# Building a Nanobody Interface on a Bacterial J Domain

The target is a J domain-containing protein from Alphaproteobacteria, and the sequence shown may be just one domain of it. J domains are best known as partners of Hsp70 chaperones. The binder is a nanobody, a single antibody domain that usually meets its target through three loops, CDR1, CDR2 and CDR3. Every structure and every binding outcome below is a computed estimate, not a laboratory measurement.

Target sequence: MQWTNKKGPLPSKLDEMRARTPREILGVADTASIVEIKTRYRELVKTYHPDSVDPFMRSYSEEALKIINDAYARLTRE

Starting nanobody: QVQLQESGGGLVQAGGSLRLSCAVSGSISSLDVVGWYRQAPGKQREFVASILSNGRTDYRDSVKGRFTISRDNAKNTVYLQMNSLKPEDTAVYYCNAGRPKSFNTLEYEQYWGQGTQVTVSS

Backbone model:
Amino acid sequence: MQWTNKKGPLPSKLDEMRARTPREILGVADTASIVEIKTRYRELVKTYHPDSVDPFMRSYSEEALKIINDAYARLTRE
Amino acid sequence: QVQLQESGGGLVQAGGSLRLSCAVSGSISSLDVVGWYRQAPGKQREFVASILSNGRTDYRDSVKGRFTISRDNAKNTVYLQMNSLKPEDTAVYYCNAGRPKSFNTLEYEQYWGQGTQVTVSS
């Protein structure tokens, strides 16, 4: 019923995503092996691929992929 | 619960302009994507334009350069400025909002307005 306008828009799911650790972003356990991390990353890339999503979600998926790619790079640096 | 109310539709001559509004109300933590679909009689509903919370936009190819989606966060309102209107733009225009359920899947909740008629006469 009532709209709350405290500070403009509330944080988006993308903002929530950016605030998480790389392992949380990928959805892998703290103990996940490099093999498990790579496997999960491939699943996410397929899920968020622009050709696989509704046009309505395309821009969101591309922004989410950028965050996922950065998390993967941080986890696999070395 | 989120409610979306469209306004601004009407009858316009080809080459003319209209601005649609989508007022967002209700209790909600976030809306990641807001946009517009349209449906002409006997056709499937089709994507028109979207805008993210960060301002990034996307458009159906056939409306690029003619339509502009924008957002006024202070008013919780999304606009669709439609210029150079053609008879084939005639449709009911629906405001649509999406909220992803999680950040590592693409499951999302959708909210729809009631629609506003746009009729472009030749």

Residues are numbered sequentially along each chain, so the nanobody numbers do not follow an antibody scheme.

In the starting model, all three loops touch the target. The middle of the interface is largely hydrophobic: binder residues V33, Y37, F47 and S50 gather around the target's F56, while L52 and L106 reach its Y60. CDR3 runs on to a helix, where the binder's F103 lies against the target's K13, E16, M17 and R20. Charges line one edge, with the binder's R56 facing the target's E62 and E63, and the binder's D58 facing the target's R58.

## The middle of CDR3

The first variant carried a single mutation, P100T. With P100T, predicted binding held steady. P100 had rested on the target's K13 and Y60; T100 kept only Y60. The binder's D32, in CDR1, also lost its packing on the target's S12 and K13. Threonine is small and polar, so it probably offered this partly hydrophobic patch nothing to outweigh those losses. The starting design remained the best so far.

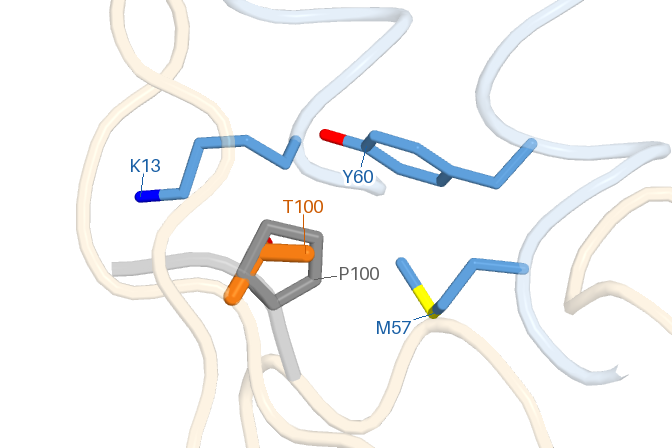
Close-up of P100T with the target's K13, M57 and Y60; the old side chain is gray, the new one orange and the target's residues blue. The close-ups each come from a single predicted structure, whose polar contacts are dashed; the description keeps to bonds found in a majority of the models.

The next mutation was P100L, at the same position. Regarding the target, the P100L variant was predicted to be a better binder than the best design so far. L100 packed on the target's M57 as well as K13 and Y60, and its backbone hydrogen-bonded to K13. Nearby, the binder's D32 formed a salt bridge with K13. Leucine's larger hydrophobic side chain likely suits the surface formed by M57 and Y60. P100L was carried forward.

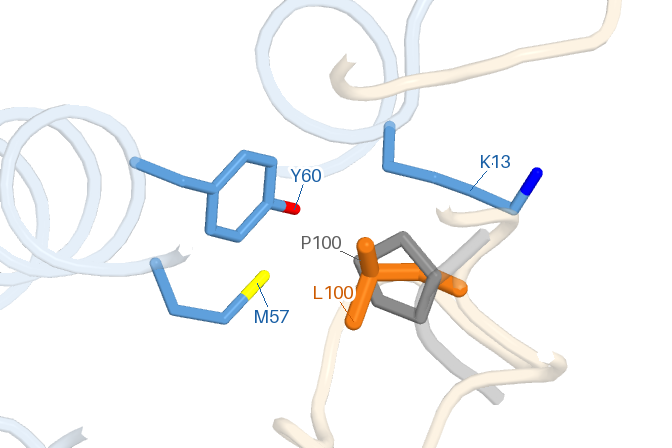
Close-up of P100L with the target's K13, M57 and Y60.

Four mutations then came together: V34M in CDR1, and F103P, Y108E and Q110T in CDR3. Once they were made, the binder was expected to grip the target more loosely than the best design so far. M34 still only grazed the target's F56, and position 110 had no steady contact before or after. P103 stayed against the target's helix, touching K13, E16, M17 and R20. Y108 had packed on the target's F56 and M57, whereas E108 kept only M57. Putting a charge beside those hydrophobic residues may have hurt, but no single mutation can be blamed. The set was dropped.

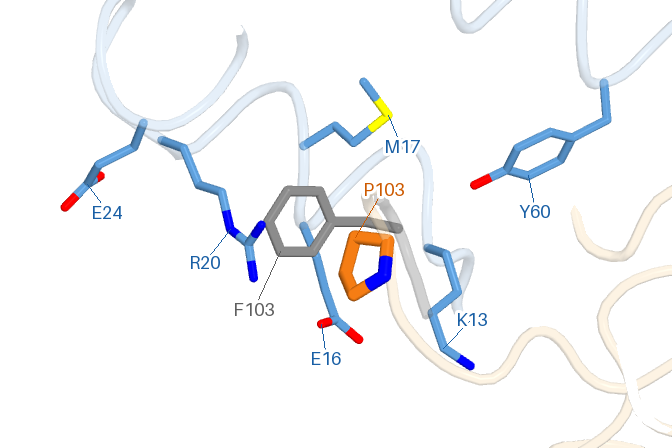
Close-up of F103P with the target's K13, E16, M17, R20, E24 and Y60.

Another group combined L52T in CDR2 with L100Y, K101W and S102E in CDR3. With these four mutations, predicted binding weakened by a large margin. T52 still packed on the target's S59 and Y60, and Y100 still packed on K13, M57 and Y60. W101 made only marginal contact with K13, as K101 had, and E102 lost even the slight contact S102 had made. The binder shifted in its modelled pose, and two polar links to the target's K13 disappeared: the backbone hydrogen bond from position 100 and the salt bridge from D32. Losing them may explain part of the drop, though not which mutation caused it. The P100L design stayed in front.

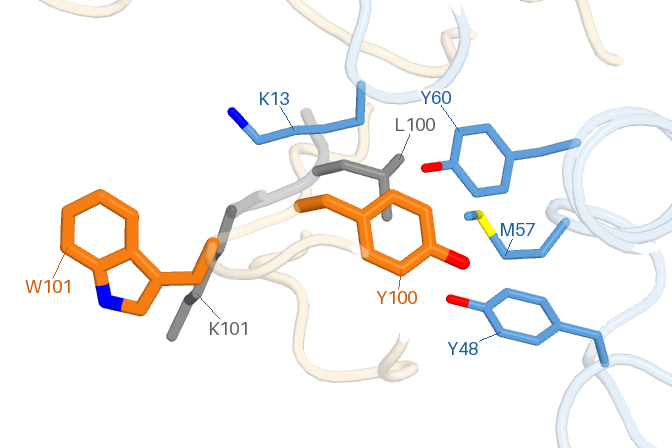
Close-up of L100Y and K101W with the target's K13, Y48, M57 and Y60.

The following set was S53A in CDR2 with A97S, L100Y and F103R in CDR3. Regarding the target, this variant was predicted to be a far worse binder than the best design so far. A53 and S97 made the same faint contacts as the residues they replaced. Y100 gained the target's Y48 and a hydrogen bond to S61, but lost K13. F103 had packed on E16, M17 and R20; R103 kept only R20, and hydrogen-bonded to the backbone of the target's E24. Placing arginine near the target's arginine brings two positive charges together, a plausible contributor, though the four changes cannot be separated. None was kept.

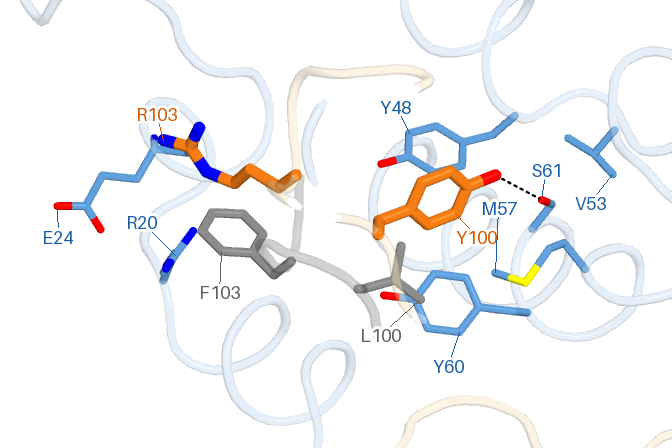
Close-up of F103R and L100Y with the target's R20, E24, Y48, V53, M57, Y60 and S61, the old binder laid onto the new pose.

## The start of CDR3 and the edge of CDR1

G98K changed a glycine near the beginning of CDR3. Once G98K was made, the binder was expected to grip the target more tightly than the best design so far. G98 had barely reached the target's F56, while K98 packed on both F56 and M57. Lysine's long side chain has a hydrocarbon stretch, which probably lets it cover these hydrophobic residues in a way glycine cannot. The binder's Y37 also gained a hydrogen bond to the target's D54. G98K joined P100L in the best design so far.

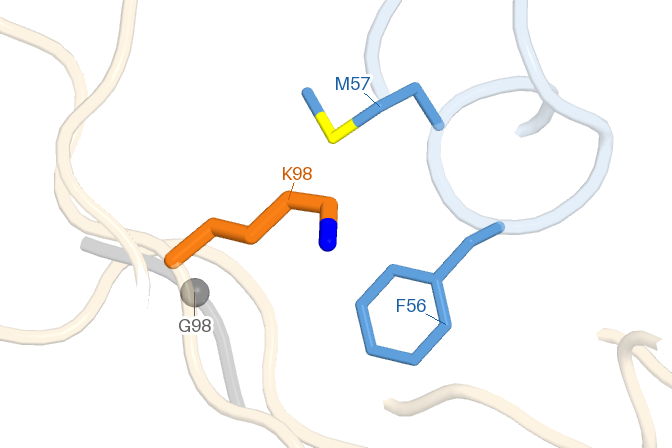
Close-up of G98K with the target's F56 and M57.

The next variant joined S29R in CDR1, N54S in CDR2, and L100F and T105N in CDR3. With these four mutations, predicted binding held steady. R29 and S54 sat at the margins, as their predecessors had. F100 packed on the target's K13, M57 and Y60 but gave up the backbone hydrogen bond to K13. N105 kept the backbone hydrogen bond to the target's Y48. An aromatic ring can occupy a hydrophobic spot much as leucine does, which may be why little changed overall. The best design so far was left as it was.

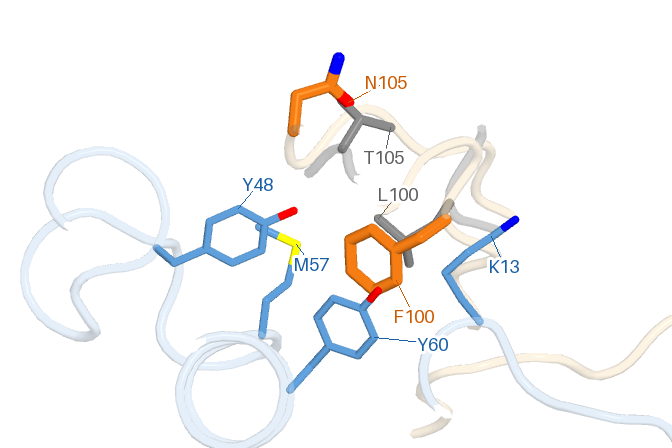
Close-up of L100F and T105N with the target's K13, Y48, M57 and Y60.

## CDR2 opposite R58, and more of CDR1

D58R reversed a charge at the edge of CDR2. Regarding the target, the D58R variant was predicted to be a worse binder than the best design so far. D58 had formed a salt bridge with the target's R58. The new arginine sat close to that same arginine, though it also hydrogen-bonded to S59 and formed a salt bridge with E62. Those new links apparently did not make up for replacing an attraction with a repulsion. D58 was retained.

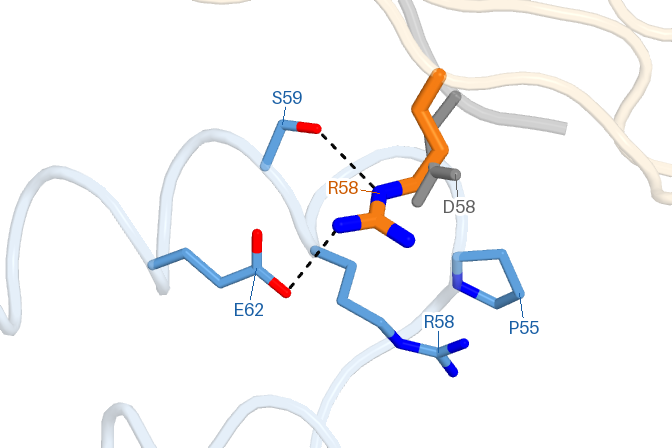
Close-up of D58R with the target's P55, R58, S59 and E62.

S29R, in CDR1, was then modelled alone. Once S29R was made, the binder was expected to grip the target about as tightly as the best design so far. S29 had lightly touched the target's W3 and L10, and R29 only brushed L10. A side chain with so little contact probably has little influence on binding. The serine stayed.

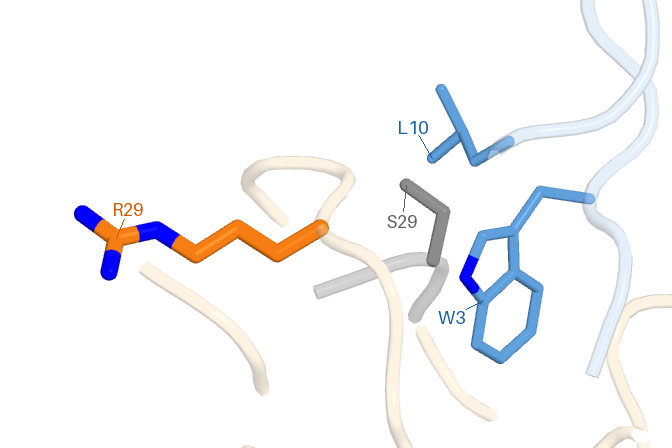
Close-up of S29R with the target's W3 and L10.

S29T put a small side chain at the same position. With S29T, predicted binding held steady. T29 also just grazed the target's L10, which fits the view that this site lies at the rim of the interface. The best design so far did not change.

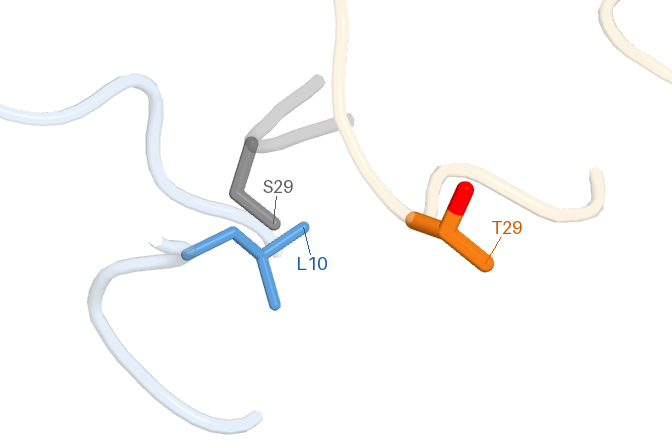
Close-up of S29T with the target's L10, the old binder laid onto the new pose.

D32G removed a charged side chain from CDR1. Regarding the target, the D32G variant was predicted to be a worse binder than the best design so far. D32 had packed on the target's K13 and formed a salt bridge with it; G32 made only slight contact with Y60. The backbone hydrogen bond from L100 to K13 went too. The likely cost is the loss of a negative charge facing a positive one. D32 was kept.

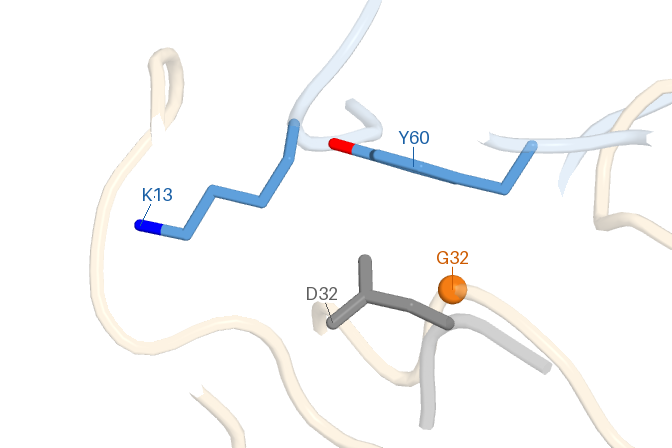
Close-up of D32G with the target's K13 and Y60.

## CDR3 against Y48, and the core of CDR1

L106R placed a charge late in CDR3. Once L106R was made, the binder was expected to grip the target far more loosely than the best design so far. L106 had packed on the target's T47, Y48 and Y60, but R106 barely met T47. L100 lost its packing on M57 and its backbone hydrogen bond to K13, and T105 lost its backbone hydrogen bond to Y48. A charged side chain is probably a poor replacement for leucine in this largely hydrophobic contact. The mutation was rejected.

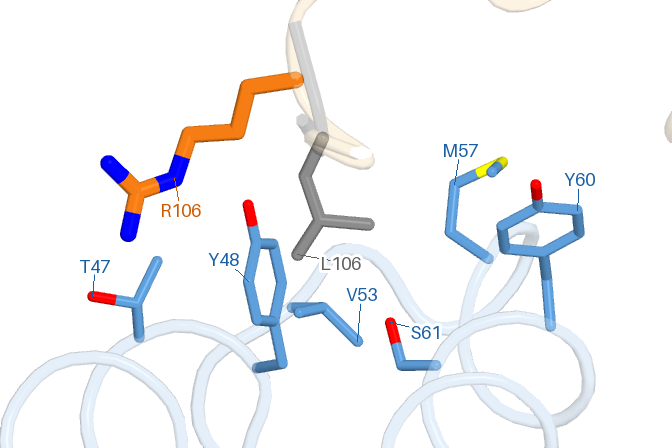
Close-up of L106R with the target's T47, Y48, V53, M57, Y60 and S61.

G35Y exchanged the smallest side chain in CDR1 for a bulky aromatic one. With G35Y, predicted binding weakened by a large margin. G35 had only skimmed the target's F56, and for Y35 the modelling gave no binding arrangement that could be trusted, so its contacts cannot be compared. Tyrosine may simply be too large for this position. Glycine remained.

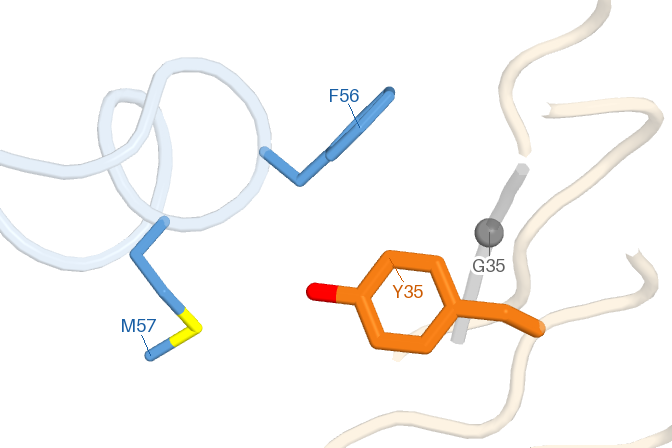
Close-up of G35Y with the target's F56 and M57.

I28S traded a hydrophobic CDR1 residue for a small polar one. Regarding the target, the I28S variant was predicted to be as good a binder as the best design so far. I28 had packed on the target's W3, while S28 made only faint contact with N5 and L10. However, the binder's V34 and V78 now packed on W3, perhaps compensating for the lost isoleucine. The mutation was not carried forward.

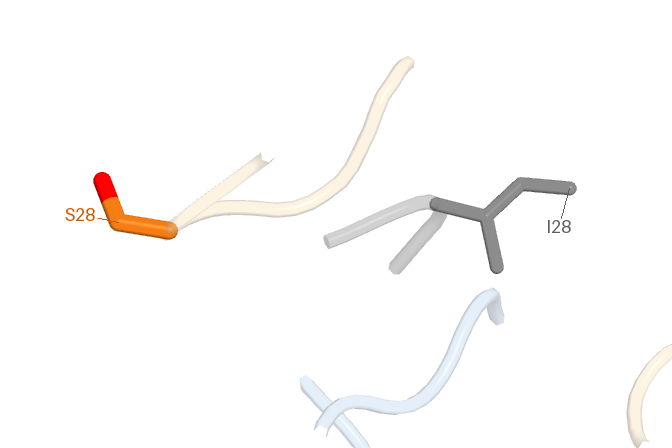
Close-up of I28S, the old binder laid onto the new pose, with no target residue close enough to be drawn.

F103N tested the helix-facing position of CDR3 on its own. Once F103N was made, the binder was expected to grip the target more loosely than the best design so far. F103 had covered the target's E16, M17 and R20, whereas N103 packed only on K13. Asparagine is smaller and more polar, so it probably covers this stretch of helix less well. F103 stayed in place.

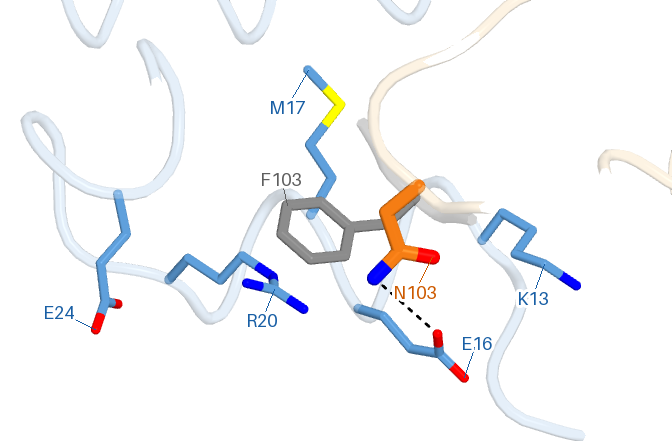
Close-up of F103N with the target's K13, E16, M17, R20 and E24.

## The charged edge of CDR2

D58F replaced the aspartate opposite the target's R58 with an aromatic residue. With D58F, predicted binding weakened sharply. The salt bridge to R58 vanished, and F58 packed on the target's S59 instead. The neighboring R56 also lost its salt bridge with E62 and its packing on S59. Phenylalanine cannot replace the lost negative charge, which likely accounts for some of the fall. D58 was kept again.

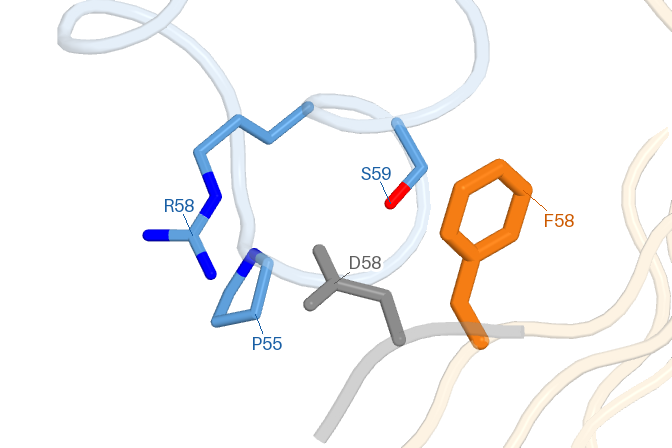
Close-up of D58F with the target's P55, R58 and S59.

R56K swapped one positively charged side chain for another. Regarding the target, the R56K variant was predicted to be as good a binder as the best design so far. R56 had formed salt bridges with the target's E62 and E63 and packed on S59; K56 held on to E63 alone. Keeping a positive charge beside these glutamates may be enough. Arginine stayed in the design.

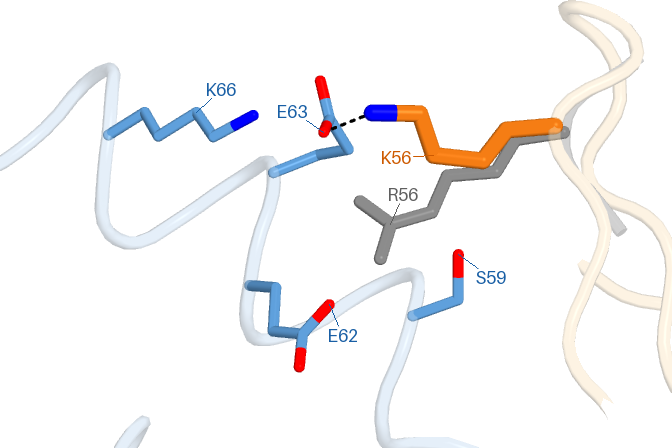
Close-up of R56K with the target's S59, E62, E63 and K66.

## CDR1 and CDR3 together

One more variant combined S30Y and V33A in CDR1 with N104Y and Y108M in CDR3. Once these four mutations were made, the binder was expected to grip the target more tightly than the best design so far. S30 had no steady contact, but Y30 packed on the target's P11 and K13. A33 gave up most of V33's contact with F56, M57 and Y60. N104 had barely touched Y48, while Y104 packed on the target's G27 and its side chain hydrogen-bonded to the backbone of E24. Y108 had only grazed M57, whereas M108 packed on M57 and Y60. The modelled pose shifted as well, bringing the binder's V24 and L31 onto W3. The broader contact probably helped, but the credit cannot be divided among the four. All were carried forward.

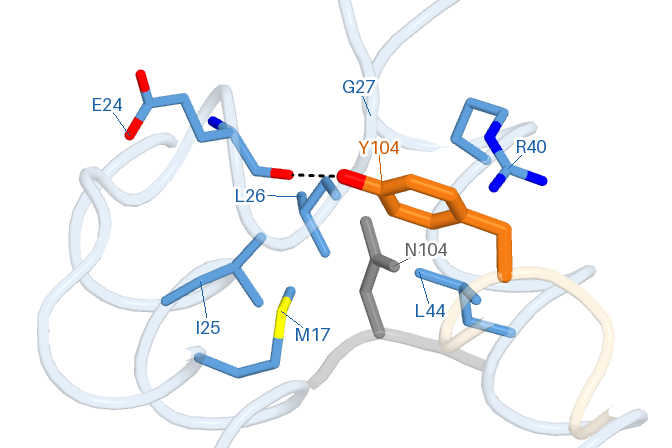
Close-up of N104Y with the target's M17, E24, I25, L26, G27, R40 and L44, the old binder laid onto the new pose.

## The finished interface

That last variant was the overall best, and its predicted binding was far better than that of the starting design. It carries S30Y, V33A, G98K, P100L, N104Y and Y108M.

Final nanobody: QVQLQESGGGLVQAGGSLRLSCAVSGSISYLDAVGWYRQAPGKQREFVASILSNGRTDYRDSVKGRFTISRDNAKNTVYLQMNSLKPEDTAVYYCNAKRLKSFYTLEMEQYWGQGTQVTVSS

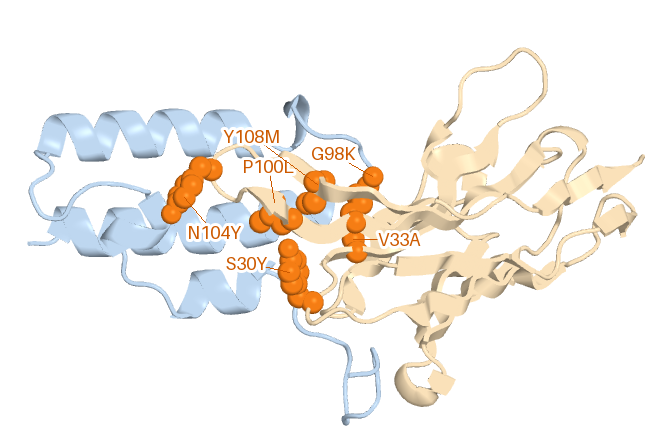
The whole final complex, with the target in pale blue, the binder in pale orange and the side chains that differ from the start as orange spheres.

## What this target wants from a binder

The predictions favor a hydrophobic center with charges matched around it. In CDR3, position 100 suits leucine: it outdid proline, while threonine brought no gain. Phenylalanine seemed tolerable there, but tyrosine appeared only within losing groups, so its own effect is unknown. Position 98 favors a side chain long enough to cover the target's F56 and M57, as lysine does. Position 106 should stay hydrophobic, since arginine there was very costly.

Position 103 favors phenylalanine. Asparagine alone weakened predicted binding, and proline and arginine appeared only in groups that fared worse. In the final model, F103 packs on the target's L14, M17, I25, Y48 and I68.

Charge matters at the edges. Position 58 favors aspartate near the target's R58; both arginine and phenylalanine did worse. Position 56 needs a positive charge facing E62 and E63, and lysine served about as well as arginine. Position 32 favors aspartate near K13. These partnerships can adjust: in the final model, D58 hydrogen-bonds to S59, and D32 to the backbone of K13 and to Y60, rather than forming the earlier salt bridges.

Elsewhere in CDR1, position 35 should stay small, while position 29 has little influence and position 28 tolerated serine. Tyrosine at 30 and 104, alanine at 33 and methionine at 108 look promising as a set, but their separate contributions remain open. Above all, the predictions advise against placing a positive charge beside the target's arginines, burying a charge where leucine fits, or crowding the glycine in CDR1.